The target was the CRISPR-associated endoribonuclease Cas2 from Vineibacter terrae.

Target sequence: MTAVRTRYLVCYDVSDPSIRRMARRLTRLRNALKEDCLPVQYSVFLGDFTLAGCRGALTRIARIIDPSRDDVRLYPLPVNLQVHVIGRPILPDGIYTPIRHWTEPEGNAPR

Starting minibinder sequence: DDDDELYSLKVSIKDGKAKAVVKNEDGKPVLIIELDVPEKPTSPEKKKALKDLKKLKSKGKFGRRKIINLIIYFIILIAILSNQ

Backbone model:
Amino acid sequence: MTAVRTRYLVCYDVSDPSIRRMARRLTRLRNALKEDCLPVQYSVFLGDFTLAGCRGALTRIARIIDPSRDDVRLYPLPVNLQVHVIGRPILPDGIYTPIRHWTEPEGNAPR
Amino acid sequence: DDDDELYSLKVSIKDGKAKAVVKNEDGKPVLIIELDVPEKPTSPEKKKALKDLKKLKSKGKFGRRKIINLIIYFIILIAILSNQ
């Protein structure tokens, strides 16, 4: 069996009474996520992982966050999500890869 | 100039599909997102997601950063609803 890859929206909220500690954890978290994920928006990344890759990402996140203060959630993107882009893209390419944003027009779009 | 462009978001839920349409200032669609979603959520988390999704119906005009946040929020809600 080929390993299944799933795309996740990785969303985080870092909270600390110390602005300095909060900024440090945010920087560490962003730097760790940049290794394997594409930035989408402030506090949101897109990751494309196998199960093992997802566990590795979670392990890296866990080493950085404060579990008593921080909230990190990974939302799997549905495989049948249809995205139709008309004109200039608003979202990063990872959300509408050829398979997921591809909508076959009736009879293909020859032009 | 580009950063000042305004967008609107319309969300509809009908016939087991959730659909979001983003329009530019001219009223032309620039992004359409849709997914099959369950009509009757079975868990408290899915019930909350459906309630929040219904609150996303017609919104006013928003700048680029805010519209991207709303699009991401829509995607999160439908991902929760479609998750087994």

All structures and mutation effects were computed with a predictive model, not measured.

The first variant changed binder leucine 35 to methionine in strand 3, where the leucine lay against target Pro78, Asn80 and Leu81. Predicted binding hardly moved, and the starting design remained the current lead. Met35 reached the same residues, plausibly as a similar hydrophobic filler, although two neighbors lost contacts with target His84.

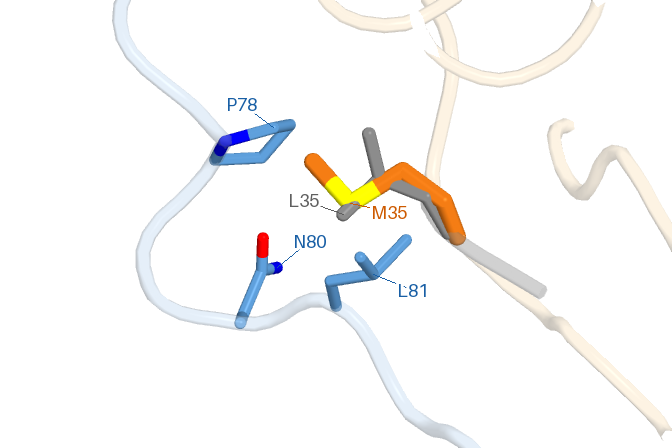
Leucine 35 to methionine, with the old side chain gray, the new one orange, and target Pro78, Asn80 and Leu81 blue. Each close-up shows one of several predicted models, with close polar atoms joined by dashes; some don't hold up in repeat predictions, and the text doesn't count them.

In binder helix 2, isoleucine 75 to glutamine replaced a residue resting on target Leu9. This was predicted to destabilize the complex and was dropped. The variant could not be placed reliably on the target, perhaps because a polar amide is costly to bury against leucine.

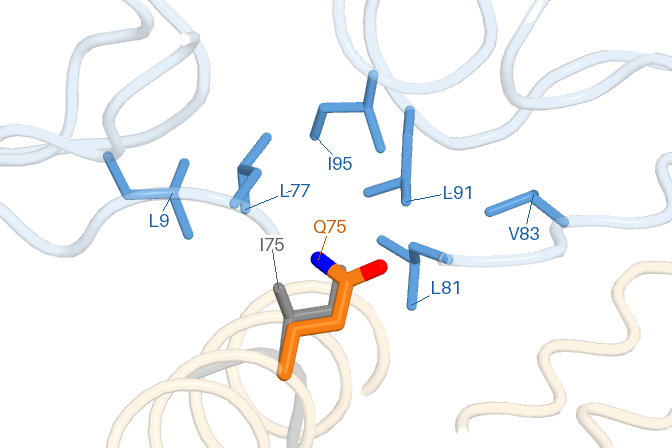
Isoleucine 75 to glutamine, overlaid on the earlier pose near target Leu9, Leu77 and Leu81.

Leucine 35 to threonine shortened the binder side chain touching target Pro78, Asn80 and Leu81. Predicted to bind more tightly, this variant became the current lead. Thr35 kept only Leu81, while binder Asp36 gained a hydrogen bond to target Asn80. Threonine suits β-strands and may have settled this segment, outweighing contacts lost elsewhere with target His84 and Pro78.

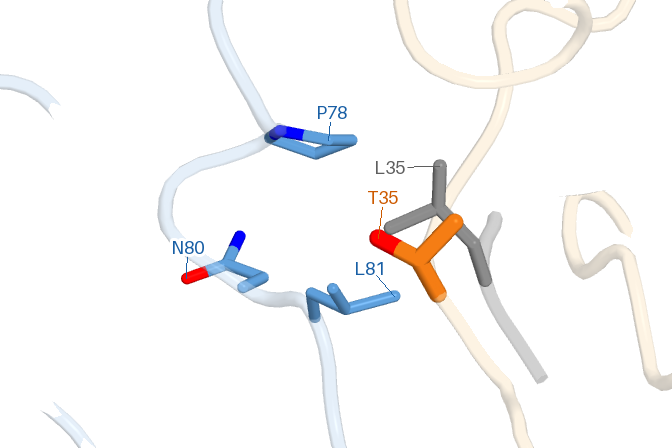
Leucine 35 to threonine beside target Pro78, Asn80 and Leu81.

Tyrosine 7 to leucine, in a binder loop, came with arginine 64 to isoleucine in helix 2. The tyrosine had leaned on target Ile90, and the arginine had hydrogen-bonded to its backbone. The pair was predicted to be damaging and was discarded. Leu7 made no lasting contact, and Ile64 touched Ile90 without the hydrogen bond; either loss could have been responsible.

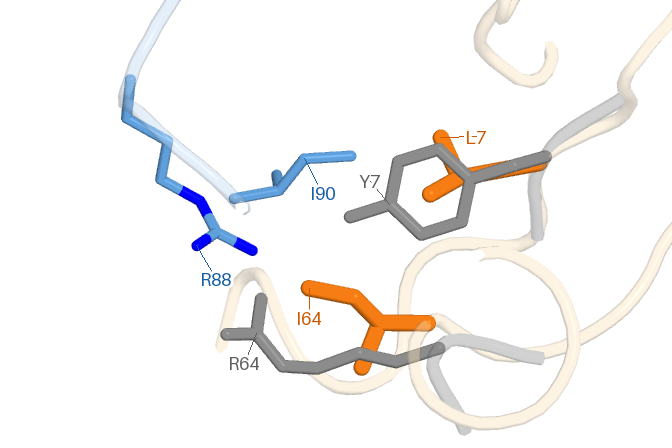
Tyrosine 7 to leucine and arginine 64 to isoleucine near target Arg88 and Ile90, with the old binder superimposed.

Alanine 79 to valine enlarged a binder helix 2 residue that only grazed target Tyr75, Pro76 and Pro78. Weaker binding was predicted, so alanine stayed. Val79 pressed against all three, but binder Ser82 lost target Pro78, suggesting that the branched side chain crowded the helix end.

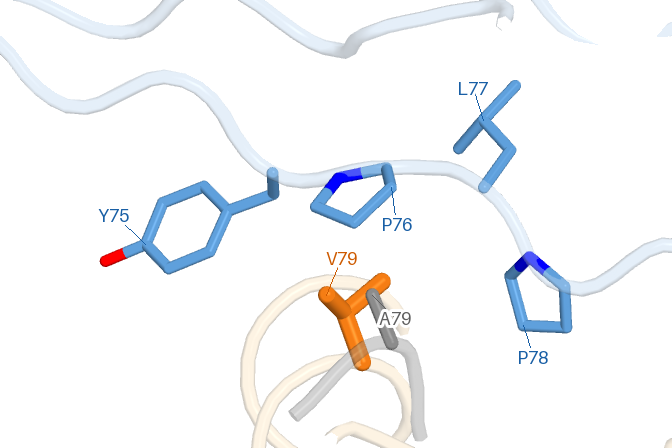
Alanine 79 to valine beside target Tyr75, Pro76 and Pro78.

The next variant combined leucine 31 to methionine in binder strand 3 with asparagine 83 to glutamine in a loop. Leu31 had contacted target Val85 and Leu91, while Asn83 had brushed target Pro76. Together they were predicted to stabilize the complex, and both were kept. Met31 met target Val83, Ile90 and Leu91, whereas Gln83 had no steady partner. Flexible methionine may have fitted this hydrophobic patch better, but neither mutation was tested alone.

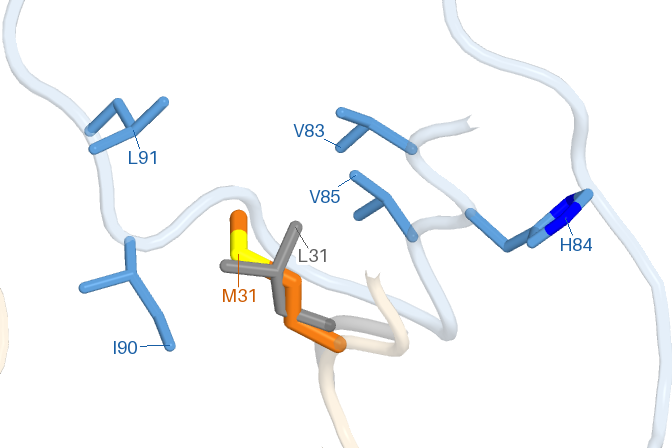
Leucine 31 to methionine near target Val83, Ile90 and Leu91, with the old binder superimposed.

Alanine 79 to valine was tried on this new lead, where the alanine still skimmed target Tyr75, Pro76 and Pro78. It was again predicted to be damaging and was rejected. Val79 now lay against target Tyr75 and Leu77; its bulk or low helix propensity may have outweighed that packing.

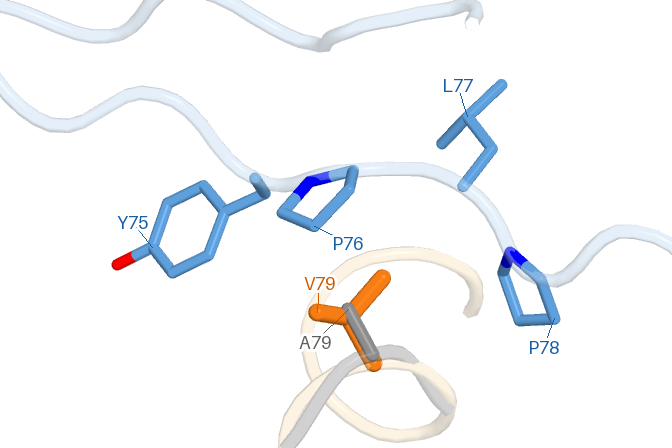
Alanine 79 to valine beside target Tyr75, Leu77 and Pro78.

Isoleucine 33 to leucine and glutamate 34 to aspartate altered binder strand 3. The isoleucine had touched target Leu81 and Val83, and the glutamate had paired backbones with target Gln82. The mutations were predicted to be tolerated, without displacing the current lead. Leu33 kept only Val83, while Asp34 preserved the backbone hydrogen bond, which needs no particular side chain.

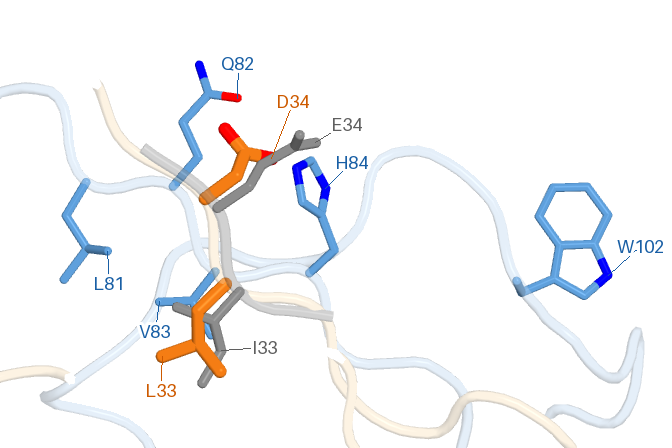
Isoleucine 33 to leucine and glutamate 34 to aspartate near target Leu81, Gln82 and Val83.

Lysine 28 to asparagine changed a binder loop residue with no consistent target contact. Predicted binding was similar, and lysine stayed. Asn28 found no partner either, which probably explained the indifference.

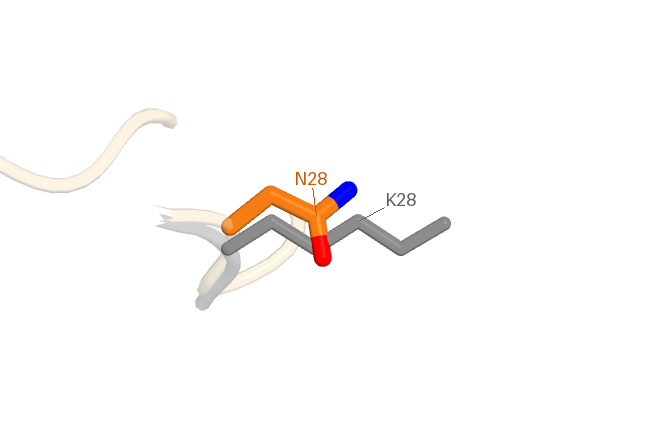
Lysine 28 to asparagine, with no target residue near enough to draw.

Aspartate 2 to glutamate accompanied arginine 64 to tyrosine. Binder loop residue Asp2 had formed a salt bridge with target Arg88, and Arg64 had held target Ile90 through packing and a hydrogen bond to its backbone. The variant was predicted to bind more weakly and was set aside. Those interactions all persisted, and Glu2 added packing against Arg88, so the contacts did not explain the result.

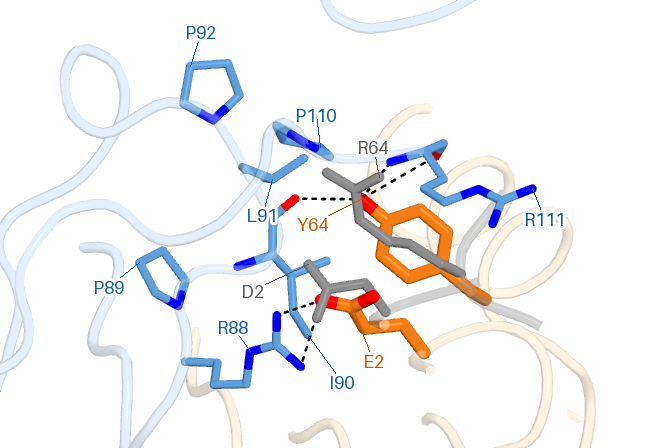
Aspartate 2 to glutamate and arginine 64 to tyrosine near target Arg88 and Ile90.

Alanine 79 to serine added a hydroxyl where the binder lightly met target Tyr75, Pro76 and Pro78. The mutation was predicted to be advantageous and entered the current lead. Ser79 nestled against Tyr75 and hydrogen-bonded to the Pro76 backbone, while binder Ile75 gained target Leu77. Serine probably satisfied a backbone carbonyl without valine's bulk.

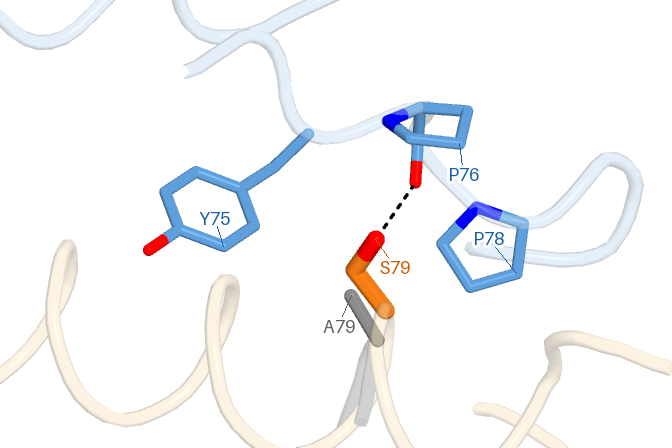
Alanine 79 to serine beside target Tyr75, Pro76 and Pro78.

Aspartate 1 to glutamate was paired with glutamate 34 to lysine. Binder Asp1 had scarcely reached target Arg88; Glu34 had contacted target His84 and the Gln82 backbone. Little change in stability was predicted, and neither was adopted. Glu1 had no steady contact and some packing on target His84 and Ile90 disappeared, but Lys34 kept the backbone pairing, which apparently mattered more than charge.

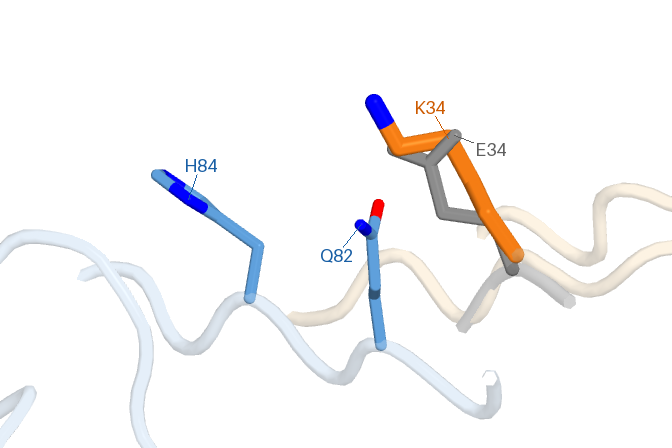
Glutamate 34 to lysine beside target Gln82 and His84.

Isoleucine 75 to leucine and serine 82 to aspartate changed binder helix 2. The isoleucine had sat against target Leu9 and Leu77, and the serine against target Pro78. Tighter binding was predicted, and both were carried forward. Each kept its contacts, and Leu75 also reached target Leu81. Fuller packing of this leucine cluster was a plausible cause, though a contribution from Asp82 could not be excluded.

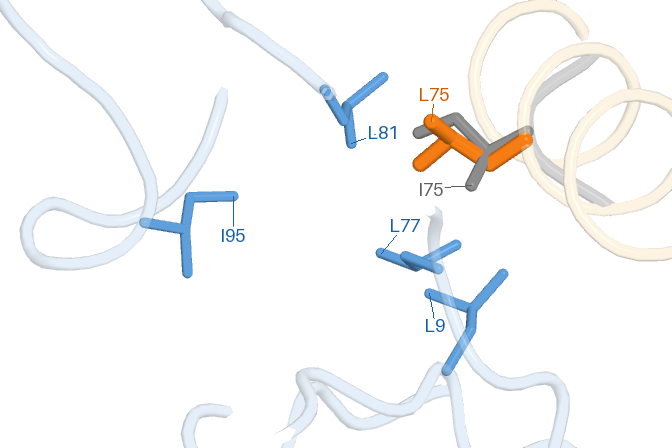
Isoleucine 75 to leucine among target Leu9, Leu77 and Leu81.

Aspartate 2 to proline replaced a salt-bridge partner of target Arg88. It was predicted to be tolerated, leaving the current lead unchanged. Binder Pro2 rested against Arg88 instead, suggesting that this salt bridge was dispensable.

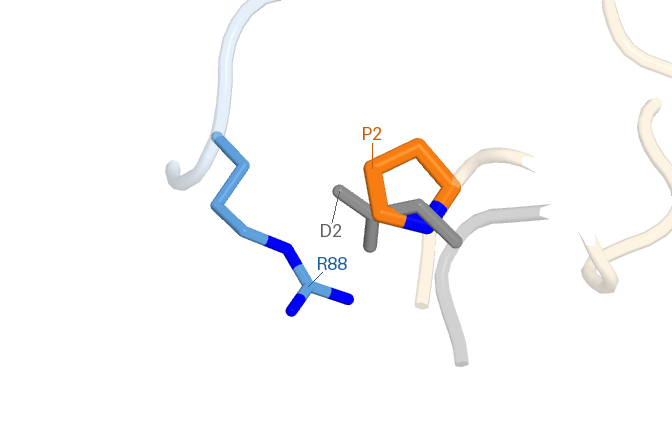
Aspartate 2 to proline beside target Arg88.

Aspartate 2 to glutamine revisited the same salt bridge. The complex was predicted to be about as stable, so aspartate remained. Binder Gln2 offered target Arg88 packing and a hydrogen bond, perhaps an even exchange.

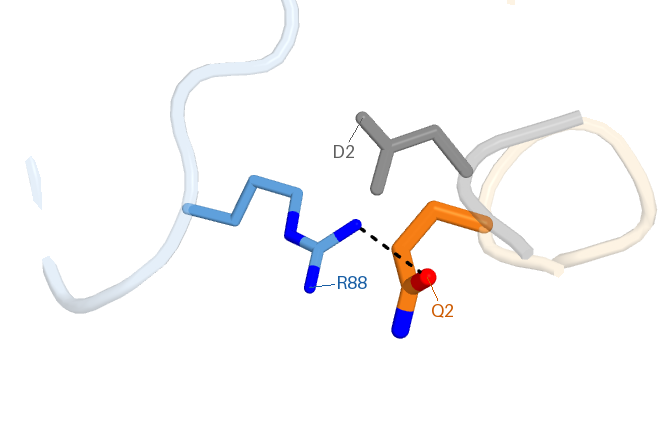
Aspartate 2 to glutamine beside target Arg88.

Tyrosine 7 to phenylalanine came with aspartate 36 to glutamate in binder strand 3. The tyrosine had touched target Ile90, and the aspartate had hydrogen-bonded to target Asn80. The pair was predicted to be neutral and was not retained. Phe7 kept the packing, implying that the hydroxyl mattered little, and Glu36 still held Asn80, adding a backbone hydrogen bond.

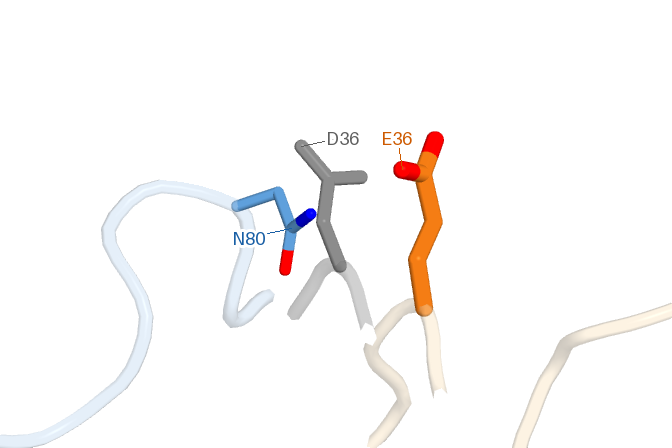
Aspartate 36 to glutamate beside target Asn80.

Lysine 28 to asparagine was repeated on the current lead, where the lysine still lacked a target partner. Predicted binding again held level, and the lead stood. Asn28 made no lasting contact, consistent with a position outside the interface.

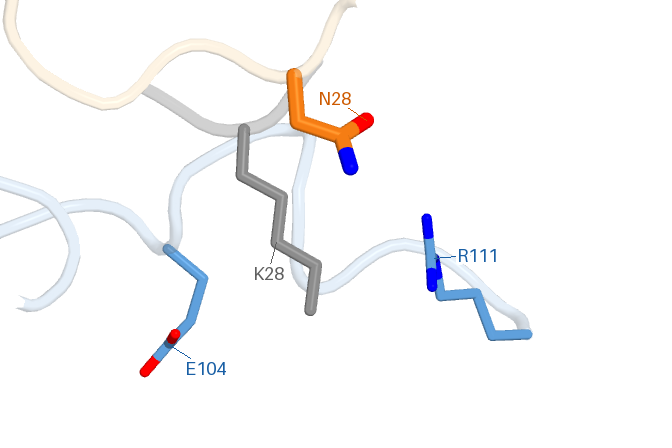
Lysine 28 to asparagine with target Glu104 and Arg111.

Tyrosine 7 to serine replaced the binder ring lying on target Ile90. This was predicted to destabilize the complex severely and was rejected. Ser7 made no steady contact, binder Arg64 lost its hydrogen bond to Ile90, and binder Ile33 lost target Leu81. The ring probably both covered Ile90 and supported the surrounding interface.

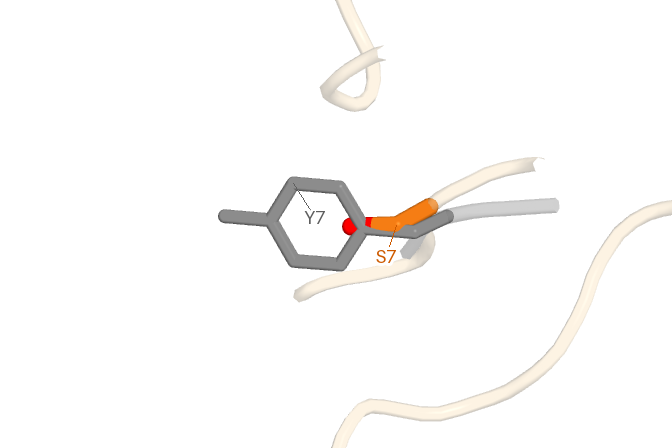
Tyrosine 7 to serine, with the old binder superimposed and no target residue near enough to draw.

The best design carried Met31, Thr35, Leu75, Ser79, Asp82 and Gln83. Its interface was confidently modelled, and it was predicted to bind far more tightly than the start.

Final sequence: DDDDELYSLKVSIKDGKAKAVVKNEDGKPVMIIETDVPEKPTSPEKKKALKDLKKLKSKGKFGRRKIINLIIYFLILISILDQQ

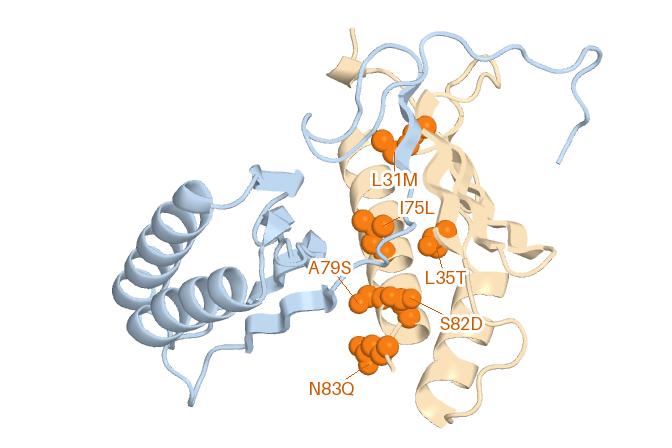
The final complex, with the target pale blue, the binder pale orange and mutated side chains as orange spheres.

Overall, the predictions favored a binder strand whose residues 30, 32 and 34 paired backbones with target Ile86, His84 and Gln82. Hydrophobic side chains at binder positions 31 and 33 covered target Leu81, Val83 and Leu91, while threonine at 35 and an acidic residue at 36 engaged target Asn80. On the binder helix, Ile68, Ile72 and Ile76 supplied further packing. The preferred choices there were an aliphatic residue at 75 for the target's leucine cluster and a small hydrogen-bond donor at 79 for the target Pro76 backbone. Target Ile90 was best served by an aromatic ring at binder position 7, probably together with Arg64, which was never changed alone.

The predictions argued against losing that ring, or placing glutamine at binder position 75 or valine at 79. They were largely indifferent to the side chains tried at 28 and 34, and to single mutations at 2.